User: The target is an antibiotic biosynthesis monooxygenase from Devosia sp.: MSLEPVTIIARIAPKAGRTSQLREVLVAMVAPTNREAGCVVYNLHEHPGEDGPTYSFYEVWLSQAALDEHMKTAHVQGFIDRLEELVEGEIEIERIRLLNDN

The starting nanobody is: QVQLVESGGGLVQPGGSLRLSCAASGFTIRNYRMAWFRQAPGKEREGVSWLSSGDGSTTYVDSVKDRFTISRHNANNTVYLQMNMLKPEDTAIYYCAASFGRVSDGDWDLVAYWGQGTQVTVSS

Where do they meet?

Model: All structures and binding changes here are predictions, not measurements. Numbering is sequential along each chain.

The binder's CDR3 pairs its backbone with target I91 and I93, while binder F100, W108 and L110 cover a hydrophobic patch including target L67, M71 and I93. CDR1 lies against the target helix bearing Q77, I80 and E84, and CDR2 meets target E90.

User: Is G101D+L110F predicted to gain affinity?

Model: No, predicted affinity falls sharply. Binder G101 only grazes target I91 and I93, while L110 rests against target L67, M71 and I93. The mutant cannot be placed reliably. A charge beside hydrophobic residues or an oversized ring could be responsible.

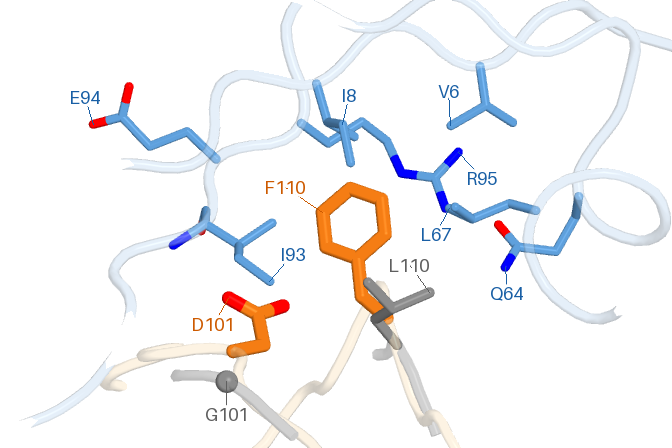
G101D+L110F near target L67, I93 and R95, with old side chains gray, new ones orange and target residues blue. Each close-up shows one of several predicted models, with close polar atoms joined by dashes; the description keeps to bonds found in a majority of the models.

User: Is D107E+W108P going to bind the target worse?

Model: No, it is predicted to bind better, and becomes the best design so far. Binder D107 has no stable contact, while W108 touches target I8, L67, I93 and R95 and hydrogen-bonds to Q64. In the mutant, binder V103, E107 and P108 all lie against target R95, the backbones of P108 and D109 hydrogen-bond to it, and L110 reaches target I8. The loop seems to fit around R95 better, though neither substitution can take sole credit.

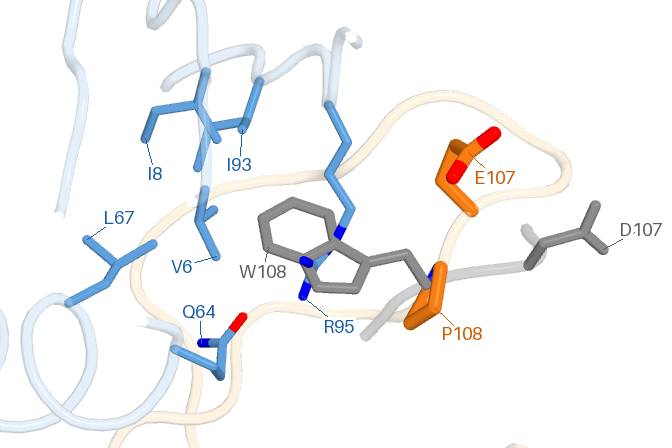
D107E+W108P with target I8, Q64, L67, I93 and R95.

User: Is R102Y a stronger or weaker binder than that design?

Model: Far weaker, by prediction. Binder R102 pairs its backbone with target I91 and I93 and forms a salt bridge with E92. With tyrosine, no dependable binding arrangement emerges, suggesting that the positive charge matters along this acidic stretch.

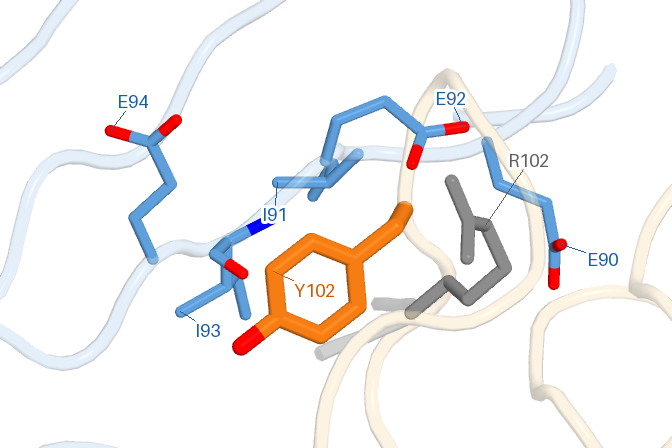
R102Y laid onto the earlier design's pose, beside target E90 through E94.

User: What is the expected affinity change for N31R?

Model: A decrease. Binder N31 sits against target I80 and D81. Arginine trades that fit for a salt bridge with D81, and binder L110 loses target I8. A salt bridge competing with water may not repay the lost packing.

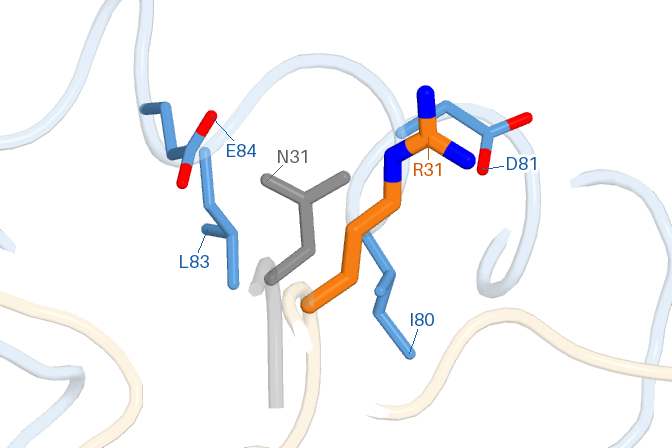
N31R with target I80, D81, L83 and E84.

User: Is R102D likely to strengthen binding?

Model: No, it is expected to weaken binding greatly. The arginine that pairs with target E92 is gone, and the complex becomes uncertain. Aspartate is plausibly repelled by target E90 and E92.

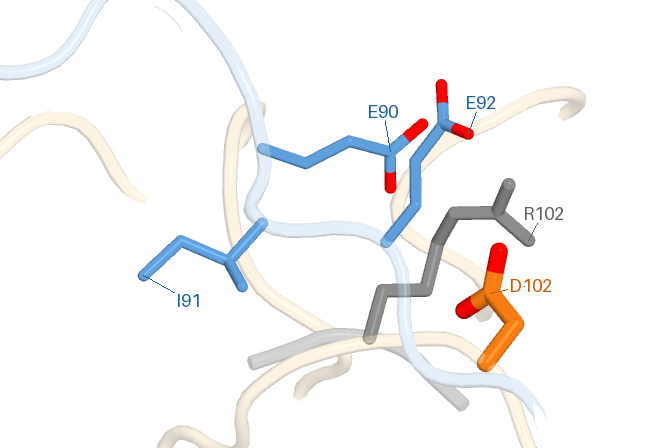
R102D beside target E90, I91 and E92.

User: If Y32L+S104D were the only difference from the best design so far, would binding remain the same?

Model: No, modelled binding decreases. Binder L32 still touches target I80 but lacks tyrosine's hydrogen bond to Q77. Binder D104 keeps the backbone pairing with target I93, but loses serine's additional hydrogen bond there and brings a negative charge near target E94. Either change could hurt.

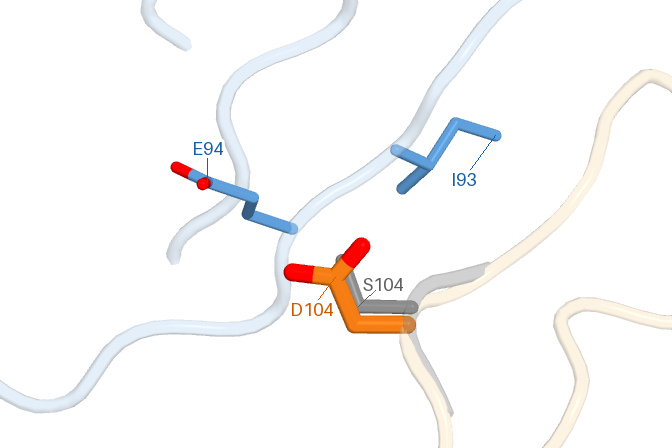
S104D beside target I93 and E94.

User: Is Y32F a gain-of-affinity substitution?

Model: No, it reduces predicted affinity. The ring stays against target I80, but the hydrogen bond to Q77 disappears, as does the one from binder D109 to target R95. Both replacements for Y32 lack its hydroxyl, which suggests that this group helps.

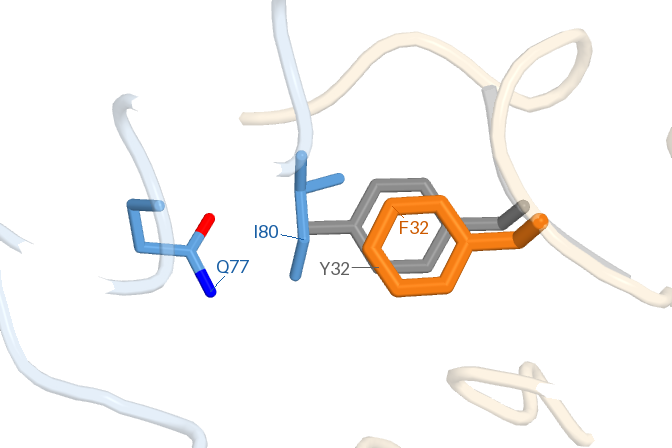
Y32F with target Q77 and I80.

User: Will Y113D bind the target worse?

Model: Yes, much worse in the prediction. Binder Y113 leans on target K72 and hydrogen-bonds to Q77, whereas aspartate holds neither. Binder L110 also loses target I8 and I93, so the tyrosine may brace this end of CDR3.

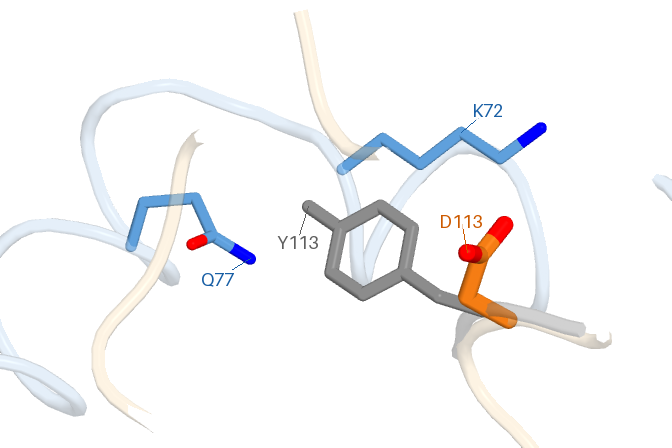
Y113D with target K72 and Q77.

User: Is F100S+E107L stronger or weaker than the best design so far?

Model: Its computed binding is far weaker. Binder F100 nestles among target M71, V76, I80 and I91, and E107 touches target R95. The mutant has no trustworthy placement. Serine probably covers the hydrophobic patch poorly, but E107L may also contribute.

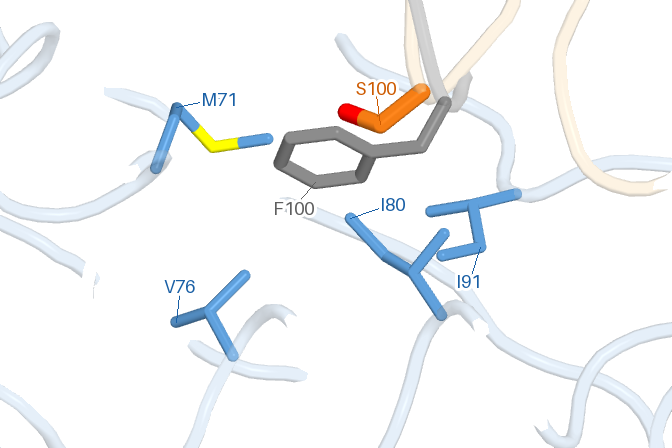
F100S with target M71, V76, I80 and I91.

User: What affinity change is expected for P108E?

Model: None to speak of, so proline stays. Glutamate loses proline's packing against target R95 but keeps the backbone hydrogen bond to it, and binder N31 gains one to the backbone of target E84. At binder position 108, the backbone may matter more than the proline ring.

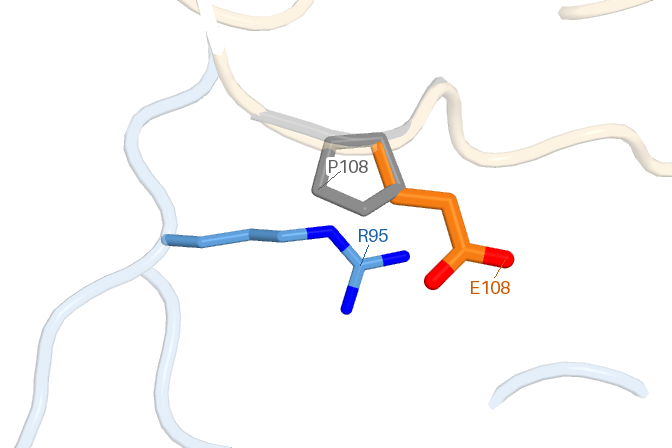
P108E beside target R95.

User: Is S52E+R102T likely to strengthen binding?

Model: No, a large loss is predicted. Binder S52 hydrogen-bonds to target E90, and R102 pairs with target E92. With both replaced, it is unclear how the binder would sit. Adding an acid while removing a positive charge probably suits this acidic surface badly.

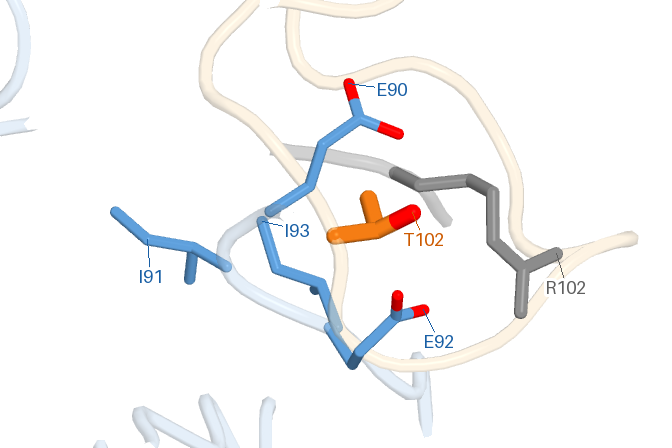
R102T laid onto the earlier design's pose, beside target E90 through I93.

User: With G54K+Y113S as the only difference, would binding stay the same?

Model: No, predicted binding drops steeply. Binder position 54 makes no lasting contact as glycine or lysine, while S113 gives up tyrosine's hold on target K72 and Q77. The binder shifts, bringing its V2 against target I80 and breaking its R30 salt bridge with target E84. This echoes Y113D, though an effect of G54K cannot be excluded.

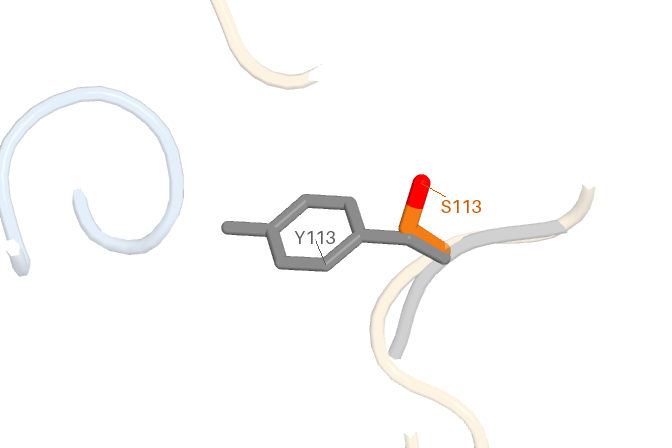
Y113S with the old binder laid onto the new pose and no target residue near enough to draw.

User: Is F100V a gain-of-affinity substitution?

Model: Yes, predicted affinity improves, and it joins D107E+W108P in the best design so far. Valine keeps phenylalanine's contacts with target M71 and I80 but drops V76 and I91. Binder N31 gains a hydrogen bond to the backbone of target I80, and binder S53 gains one to target E90, although packing on target D81 and I8 is lost. A smaller hydrophobic side chain may let the neighboring loops settle better.

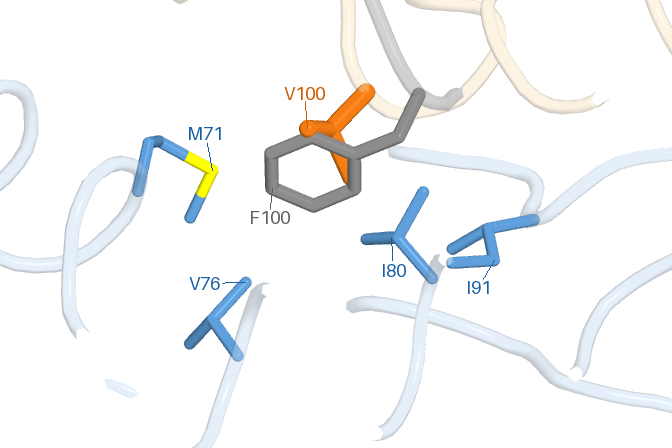
F100V with target M71, V76, I80 and I91.

User: Is D55G+V111I going to bind worse than that design?

Model: No, about equally by prediction, so it is not kept. Binder position 55 has no consistent contact either way. Binder V111 only brushes target D68, and isoleucine brushes M71 as well. Both positions appear peripheral.

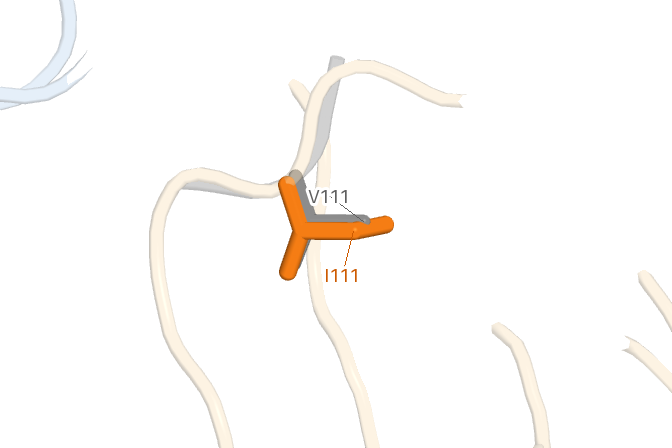
V111I, with no target residue near enough to draw.

User: Is S53R+V103T a stronger or weaker binder than the best design so far?

Model: Weaker, as modelled. Binder R53 loses serine's side-chain hydrogen bond to target E90, though it reaches target L83 and the G89 backbone. Binder V103 rests on target I93 and R95, whereas threonine merely skims I93. Binder D109 gains a salt bridge with target R95, but N31 lets go of target I80. The losses apparently outweigh the gains, and either substitution could be the cause.

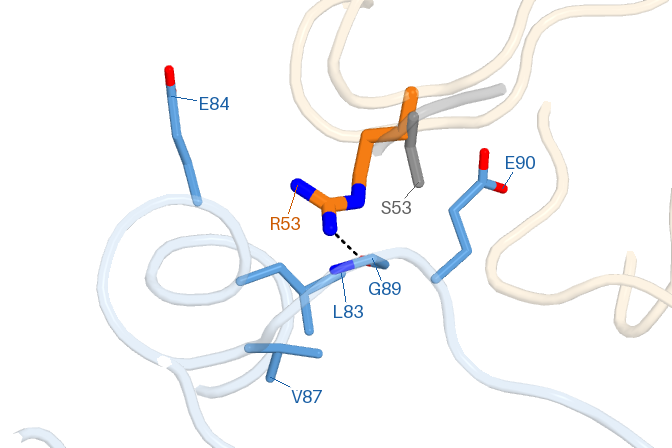
S53R with target L83, G89 and E90.

User: What is the expected affinity change for V100F+P108W?

Model: A large decrease. Binder F100 regains target I91, and W108 regains target I8, Q64 and L67. However, position 108 loses its backbone hydrogen bond to target R95, binder V103 loses target I93 and R95, and binder N31 loses its hydrogen bond to target I80. The large rings may win contacts at their neighbors' expense. This mutant is the starting design plus D107E, so that substitution alone seems unable to explain the gains.

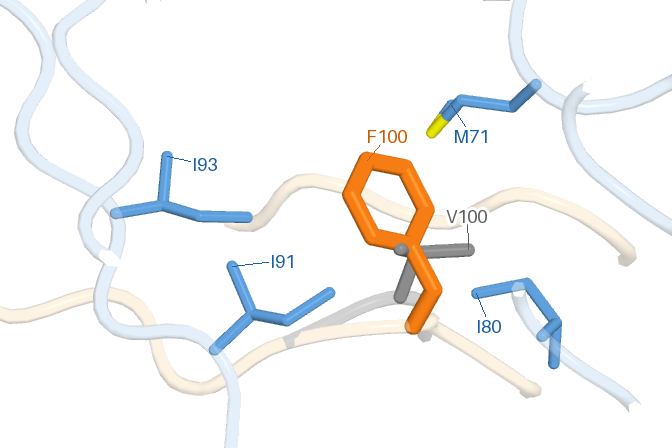
V100F with target M71, I80, I91 and I93.

User: Which design is best overall?

Model: F100V+D107E+W108P, which is predicted to bind far better than the start and has a confidently modelled interface: QVQLVESGGGLVQPGGSLRLSCAASGFTIRNYRMAWFRQAPGKEREGVSWLSSGDGSTTYVDSVKDRFTISRHNANNTVYLQMNMLKPEDTAIYYCAASVGRVSDGEPDLVAYWGQGTQVTVSS

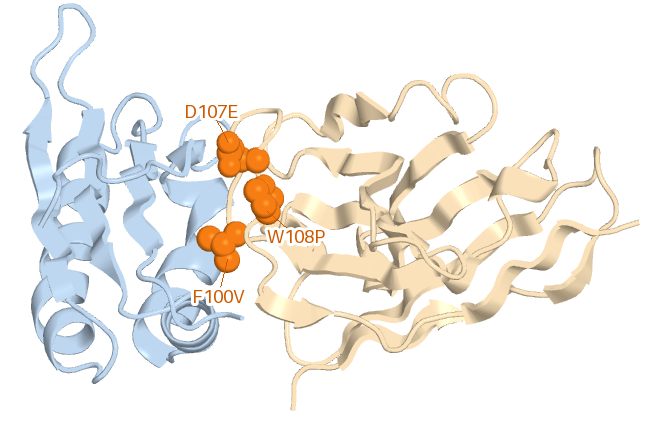
The final complex, with the target pale blue, the binder pale orange and the side chains changed by F100V+D107E+W108P as orange spheres.

User: What does this target want from a binder?

Model: The predictions favor a CDR3 that pairs with the backbone of target I91 and I93 through binder R102 and S104, with the arginine meeting target E92. They favor modestly sized hydrophobic side chains: binder V100 on target M71 and I80, V103 on target I93 and R95, and L110 on target L67 and M71. The backbone at binder positions 108 and 109 holds target R95, with proline or glutamate about equally suitable at 108.

Around that core, they favor tyrosine at binder position 113 against target K72 and Q77, and at 32 against target I80, although Y32's hydrogen bond to Q77 is absent from the final model. Small polar side chains suit binder position 31, beside the helix, and 52 and 53, beside target E90. Binder R30 and R33 form salt bridges with target E84 and E90, but no mutant tests them.

The predictions argue against replacing binder R102 or either of those tyrosines, adding acids near target E90, E92 and E94, and putting bulky rings at both binder positions 100 and 108, even though those rings touch more of the target.